Q: The target is a rhodanese-like domain-containing protein from Bacteria candidate phyla.

Target sequence: MPHSRSKFTFMTPPQHLDSLDPETFFAWQHKLEGIVIDVRSPLETAQGTLTKDTLEFNLYDPLFTSKIKTLDPTKHYFLYCATGNRSKAAKQLMSALGCTFVVDLQGGIVRARSEGF

Starting nanobody: QVQLVESGGGLVQAGGTLKLSCAASGSSLRIVLMAWYRQAPGKQRELVASIRSDDIINYADSVKGRFTISKDNAENTLYLRMNSLKPEDTAVYYCKALVDLSTGFEPYWGQGTQVTVSS

In silico complex, binder last:
């Protein structure tokens, strides 16, 4: 007999500067068509990124700030790194530079992969 | 409403092979992720493998190289081919689908199928 869960869960839309668990991050990135930014080093991103369209903006690149300033500040930005620390810092910097919706991924791509994202 | 039906579990000797299937059915299926999880007695449920709607695949380290996840989009069916099975693979295997609904996203789970690997 097929098992079914008929419970629907309404998910609250994320707000600017939220930190999101992997399921919420994946779901709302998909629904908002958010721009994904990987702030890891090139050696790390060479091993794979979260999505095929992920922008690779290394936080420790001396040109990081100038790259952020080229972005449309009104778009939805979804940031991640390996374990979450770098992307929290990048989120605050992007907000200070005028981006109006920036969220980050709790536990980074390591946690996301371990949860099947 | 989405329904997940698992099949293919059973008893197999170590080194053997099994293929699990999970058929998803329901109206307006917008599945964005399908996955296999397993739960051994006394352990937490753990991810085995997942496949996203954009075909990105993940494997747990413990099954890489031995297990292969695949899907048939026309039939909304998820597969897990398990080779070189070990007693440590003994568990109930669950199918999961994450579905995009008008009210948000909702995970659906199958009832599970037992896999037992004897030495």
């Amino acid at each position: 007999m097929p098992h079914s869960r008929s419970k629907f869960t309404f998910m609250t839309p994320p707000q600017h500067l939220d930190s999101l668990d992997p399921e919420t991050f994946f779901a709302w990135q998909h629904k908002l068509e958010g721009i994904v930014i990987d702030v890891r080093s090139p050696l790390e991103t060479a091993q794979g990124t979260l999505t095929k369209d992920t922008l690779e903006f290394n936080l420790y690149d001396p040109l990081f700030t100038s790259k952020i300033k080229t972005l449309d500040p009104t778009k939805h930005y979804f940031l991640y790194c390996a374990t979450g620390n770098r992307s929290k810092a990048a989120k605050q910097l992007m907000s200070a530079l005028g981006c109006t919706f920036v969220v980050d991924l709790q536990g980074g791509i390591v946690r996301a992969r371990s949860e099947g994202f | 409403q989405v329904q997940l039906v698992e099949s293919g579990g059973g008893l197999v000797q170590a080194g053997g092979t099994l293929k699990l299937s999970c058929a998803a059915s329901g109206s307006s299926l917008r599945i964005v992720l399908m996955a296999w999880y397993r739960q051994a007695p006394g352990k937490q449920r753990e991810l085995v493998a997942s496949i996203r709607s954009d075909d990105i695949i993940n494997y747990a380290d413990s099954v890489k190289g031995r297990f292969t996840i695949s899907k048939d989009n026309a039939e909304n069916t998820l597969y897990l081919r398990m080779n070189s099975l070990k007693p440590e693979d003994t568990a109930v295997y669950y199918c999961k689908a994450l579905v995009d609904l008008s009210t948000g996203f909702e995970p659906y789970w199958g009832q599970g199928t037992q896999v037992t690997v004897s030495s």

A: All structures and effects on binding here come from computation, not measurement.

Q: With each chain numbered sequentially and the starting nanobody as the reference, what do V32S in CDR1 and R52I in CDR2 do?

A: The pair is predicted to bind more weakly. V32 lies against the target's F26 and H30, while R52 touches F26 and hydrogen-bonds to the target's L50 backbone. Serine offers less nonpolar surface and isoleucine cannot make that bond, but the variant has no reliable pose, and either edit could be responsible.

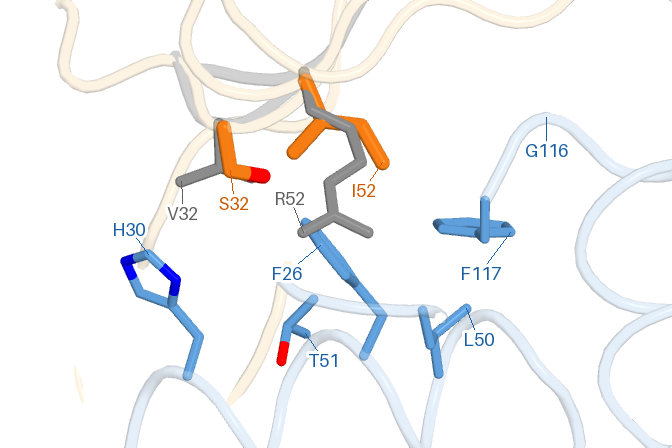
R52I and V32S overlaid on the earlier pose near target F26, H30 and L50, with old side chains gray, new ones orange and target residues blue. The close-ups each come from a single predicted structure, whose polar contacts are dashed; the description keeps to bonds found in a majority of the models.

Q: What about L98Q, in CDR3?

A: Predicted binding is much weaker. L98 rests on the target's F26, and a polar amide is probably a poor substitute beside that ring, though the variant's placement is uncertain.

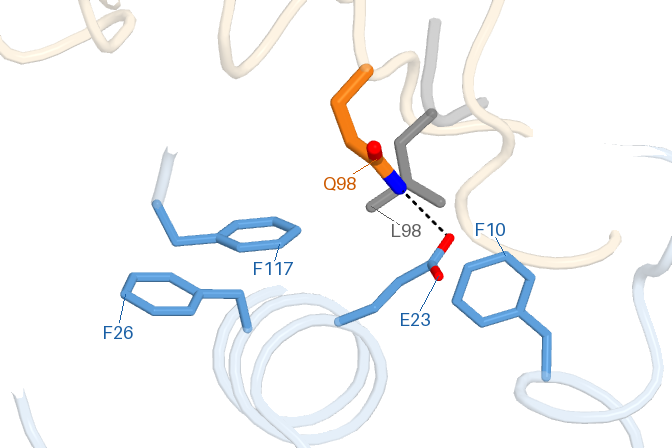
L98Q with target F10, E23, F26 and F117.

Q: And S50T, in CDR2?

A: It is predicted to bind more weakly. S50 sits against the target's G116 and hydrogen-bonds to its backbone. Threonine keeps the hydroxyl, so its extra methyl may crowd this close approach, but there is no dependable pose to confirm it.

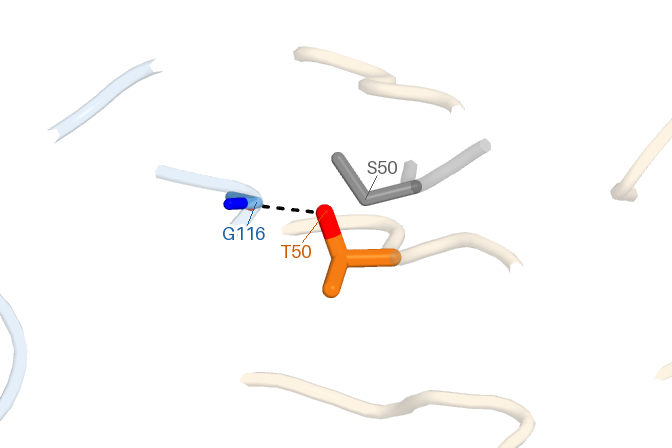
S50T beside target G116.

Q: How does R52Y fare alone?

A: It is expected to bind far more weakly, and no clear pose emerges. A ring might suit the target's F26, but tyrosine probably cannot reproduce arginine's bond to the target's L50 backbone.

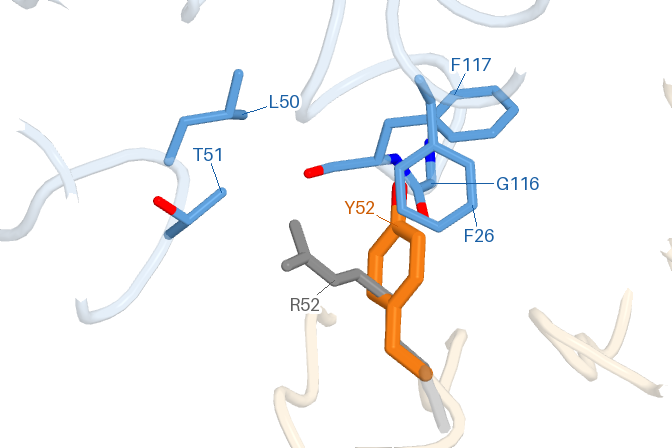
R52Y overlaid on the earlier pose, with target F26, L50 and F117.

Q: What happens with L29F in CDR1 plus N58Y in CDR2?

A: Together they are predicted to bind much more weakly. L29 has no steady target contact, while N58 leans on the target's R113. Both edits add bulk, but without a trustworthy pose the contacts cannot explain the loss.

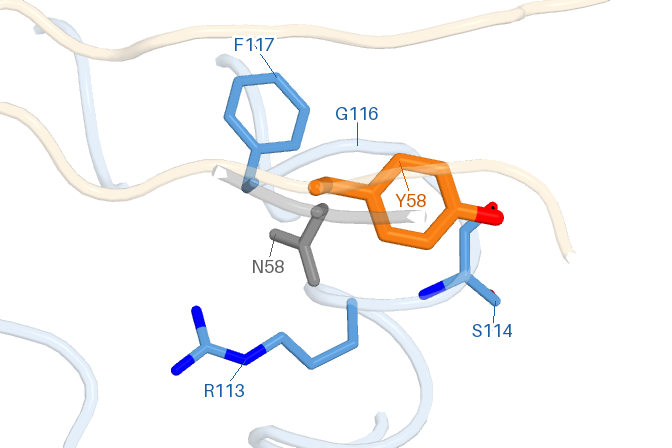
N58Y near target R113, S114, G116 and F117.

Q: And D100Q with E106D, both in CDR3?

A: The prediction is weaker binding. D100 forms a salt bridge with the target's K31, which neutral glutamine cannot keep, whereas E106 only grazes the target from R5 to T9. The lost charge is a plausible cause, but the edits are not separated and the new pose is unresolved.

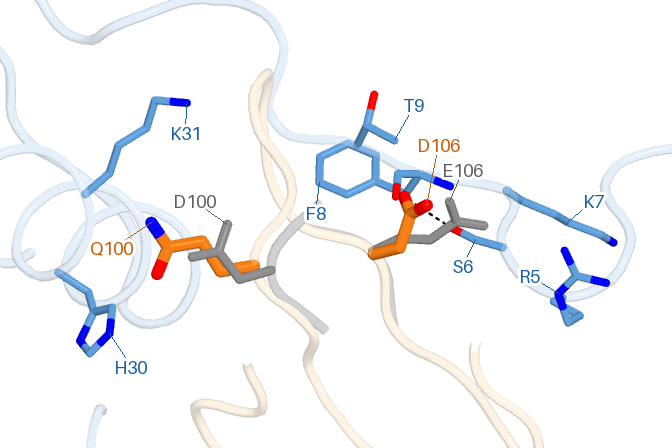
E106D and D100Q with target R5 through T9, H30 and K31.

Q: What does L33Y do in CDR1?

A: This variant is predicted to bind more tightly and becomes the reference. Leucine touches the target's F117; tyrosine keeps that contact and reaches the target's E23, hydrogen-bonding to it. The larger ring seems to fill the space better. Elsewhere, the binder's L101 backbone gains a bond to target K31, F105 meets target W28, and framework L47 moves from target G116 to E115.

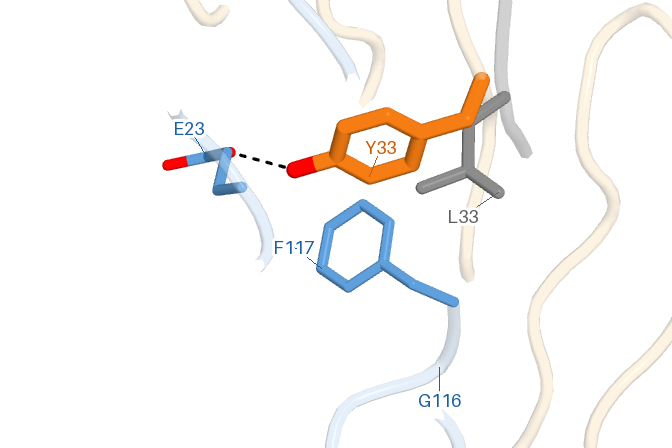
L33Y with target E23, G116 and F117.

Q: On that background, what about I56Y in CDR2?

A: Modelled binding is tighter, so I56Y is carried forward. Isoleucine only brushes the target's R113, whereas tyrosine lies against it and forms a hydrogen bond. Aromatic faces generally pair well with arginine. The binder's Y33 loses touch with target E23, so that contact looks dispensable.

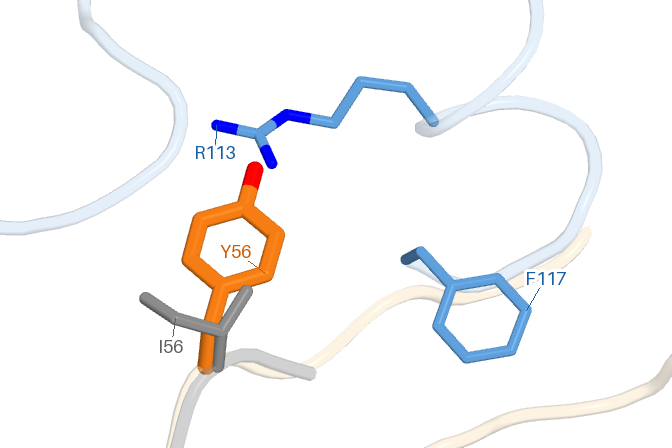
I56Y with target R113 and F117.

Q: How does F105M in CDR3 compare?

A: It is predicted to bind about as tightly, and the reference stands. F105 covers the target's M11, A27, W28 and K31, while methionine retains only A27 and K31. Apparently this patch does not require a ring from the binder.

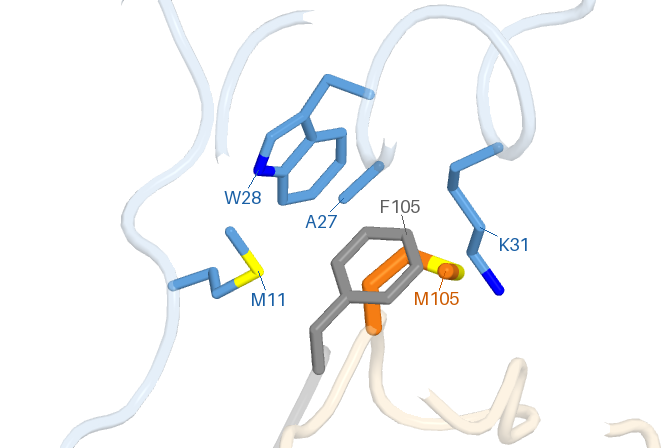
F105M with target M11, A27, W28 and K31.

Q: And F105P?

A: Proline is predicted to bind more tightly, giving a new reference. It touches the same target residues as phenylalanine, and its neighbours engage too: the binder's E106 meets target T9 and F10, and P107 meets target M11. A compact residue that restricts the backbone may help CDR3 settle against this surface.

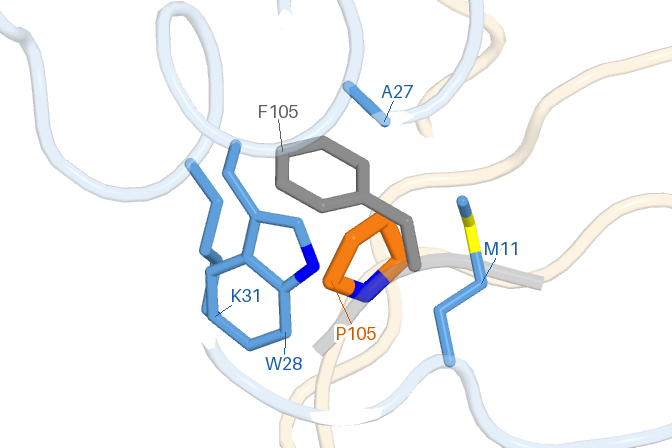
F105P with target M11, A27, W28 and K31, the old binder overlaid on the new pose.

Q: What comes of Y56W?

A: Predicted binding is essentially unchanged, so tyrosine stays. Tryptophan still lies against the target's R113 and adds F117, but drops the hydrogen bond. The binder's Y33 also picks up target F26. The added packing may offset the missing bond.

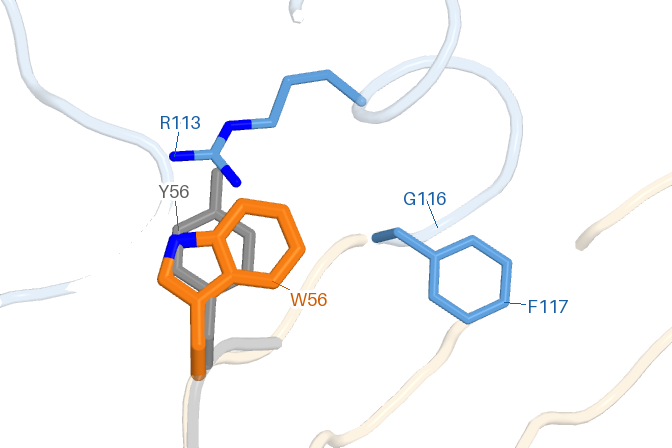
Y56W with target R113, G116 and F117.

Q: What about V32I?

A: It is expected to bind about as well, and is not kept. Valine now touches only the target's H30, and isoleucine reaches F26 as well, with no evident benefit.

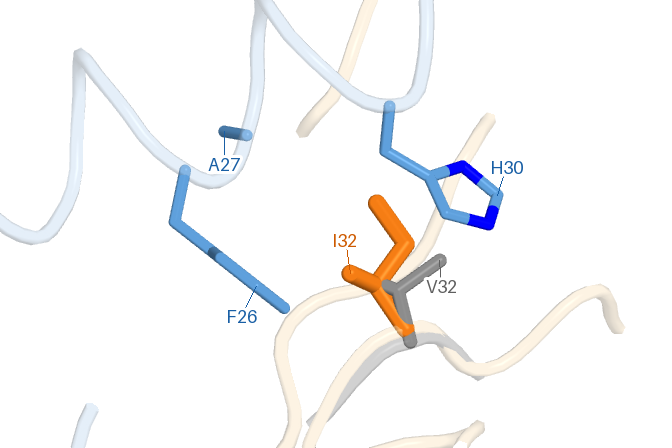
V32I with target F26, A27 and H30.

Q: And V32T together with Y33F?

A: The combination is predicted to bind more tightly and becomes the reference. Threonine, similar in shape to valine, stays against the target's H30. Phenylalanine keeps tyrosine's contacts with target G116 and F117 and adds F26. A plain ring may suit these aromatic neighbours, especially with the bond to target E23 already gone, but neither edit can be credited alone.

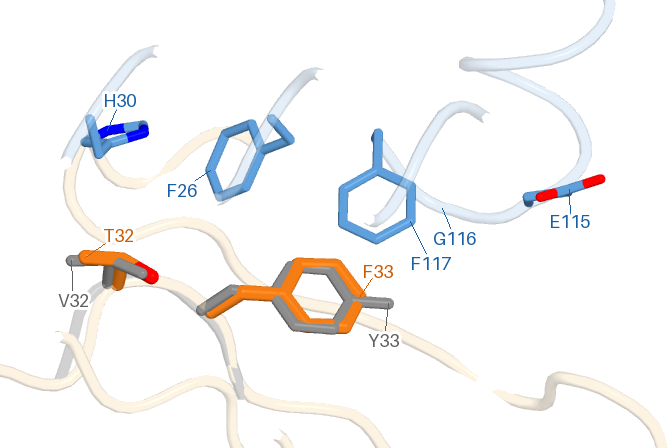
Y33F and V32T with target F26, H30, G116 and F117.

Q: What if the next step restores phenylalanine with P105F?

A: That is predicted to bind far more weakly. The ring touches the same target patch as proline, but the pose shifts. The binder's L98 parts from target F117, E106 parts from target F10, and the L101 backbone loses its bond to target K31. This supports the idea that proline helps position the whole loop.

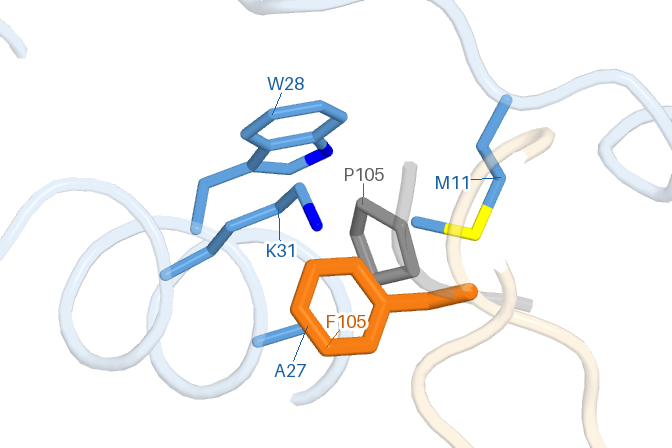
P105F with target M11, A27, W28 and K31.

Q: What does E106V do next door?

A: Computed binding hardly changes, and the reference keeps glutamate. Both residues touch the target's F10, which suggests that this contact does not depend on charge.

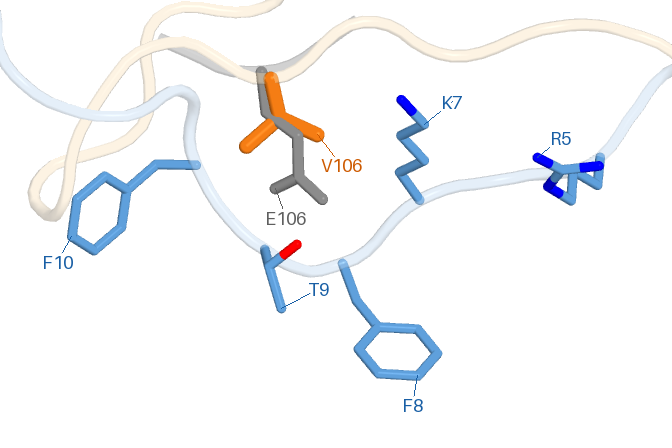
E106V with target R5, K7, F8, T9 and F10.

Q: How about R52F?

A: Much weaker binding is predicted. Phenylalanine preserves arginine's contacts with the target's F26 and F117 and removes a positive charge near target R113, but cannot bond to the target's L50 backbone. The binder's N58 and D100 also lose packing, while framework Y37 and L47 gain contacts at target E115 and G116. As with tyrosine, a ring seems unable to make up for arginine's backbone bond.

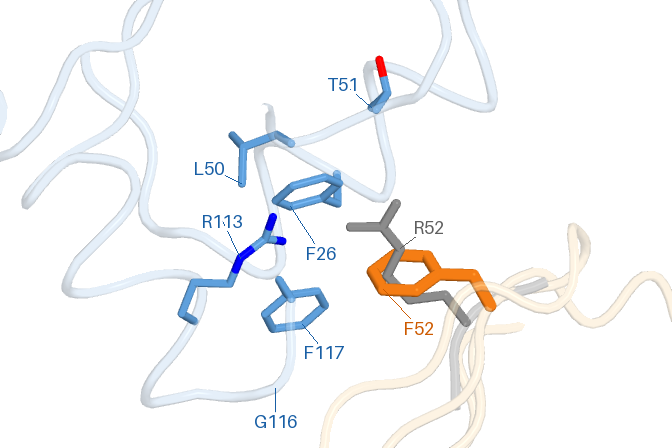
R52F with target F26, L50, R113 and F117.

Q: And Y56D?

A: It is predicted to bind much more weakly. Aspartate forms a salt bridge with the target's R113, but tyrosine's packing is gone and the pose moves. Since tryptophan holds up here and isoleucine does less well, a broad aromatic face probably matters more than opposite charge.

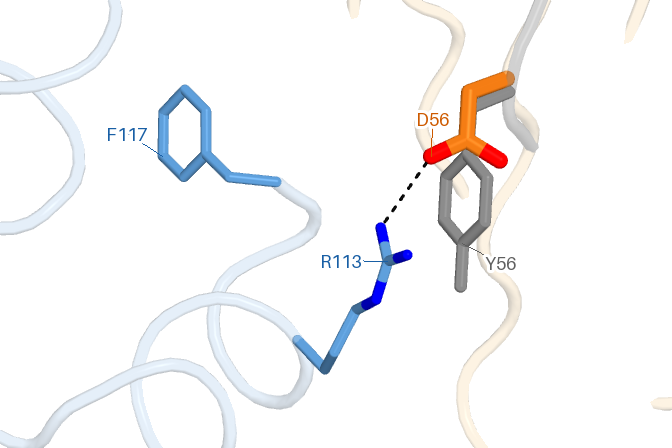
Y56D with target R113 and F117.

Q: What about L98Y with L101I, both in CDR3?

A: Predicted binding weakens sharply. L98 now lies against the target's E23 and F117; tyrosine leaves F117, reaches M11 and A27, and hydrogen-bonds to E23. I101 keeps the backbone bond to target K31, but the binder's D100 loses its salt bridge there, and F33 and L47 lose contacts with target G116 and E115. The larger ring may displace its neighbours, though L101I could contribute.

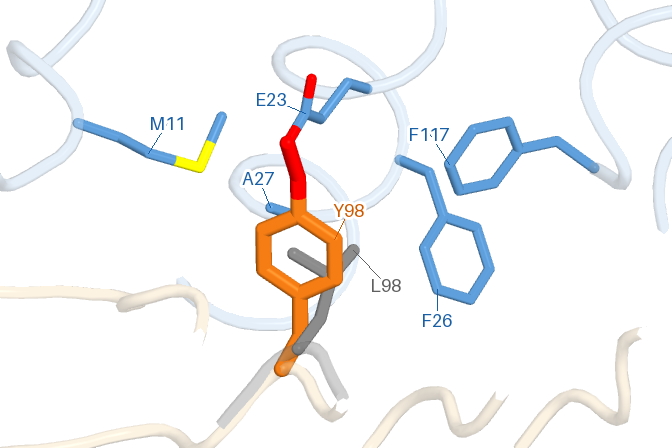
L98Y with target M11, E23, F26, A27 and F117.

Q: Which design comes out best overall?

A: The one carrying V32T, L33F, I56Y and F105P. It is predicted to bind far more tightly than the start, with a confidently modelled interface.

Its sequence: QVQLVESGGGLVQAGGTLKLSCAASGSSLRITFMAWYRQAPGKQRELVASIRSDDYINYADSVKGRFTISKDNAENTLYLRMNSLKPEDTAVYYCKALVDLSTGPEPYWGQGTQVTVSS

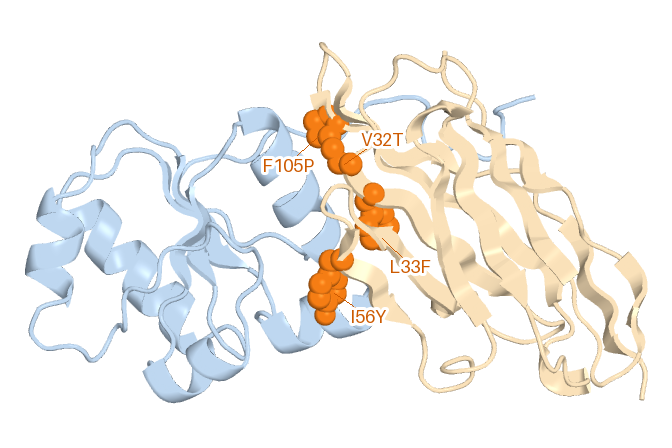
The final complex, with the target pale blue, the binder pale orange and side chains that differ from the start as orange spheres.

Q: What does this target want from a binder?

A: The predictions favor nonpolar packing around the target's F26 and F117, from an aromatic residue at binder position 33 and leucine at 98. The target's R113 suits an aromatic face at 56, either tyrosine or tryptophan. Proline at 105 is preferred against target M11, A27, W28 and K31. Binder positions 32 and 106 allow some variation.

The favored design also keeps its polar anchors: binder S50 and R52 bond to the target backbone at G116 and L50, K96 pairs with target E23, and D100 pairs with target K31, which the binder's L101 and S102 backbones also hold. Of these, only S50 and R52 are edited in isolation.

The predictions argue against a ring at binder position 52, threonine at 50, glutamine at 98, aspartate at 56 and a return to phenylalanine at 105. A new salt bridge or hydrogen bond is no sure gain when the surrounding fit is disturbed.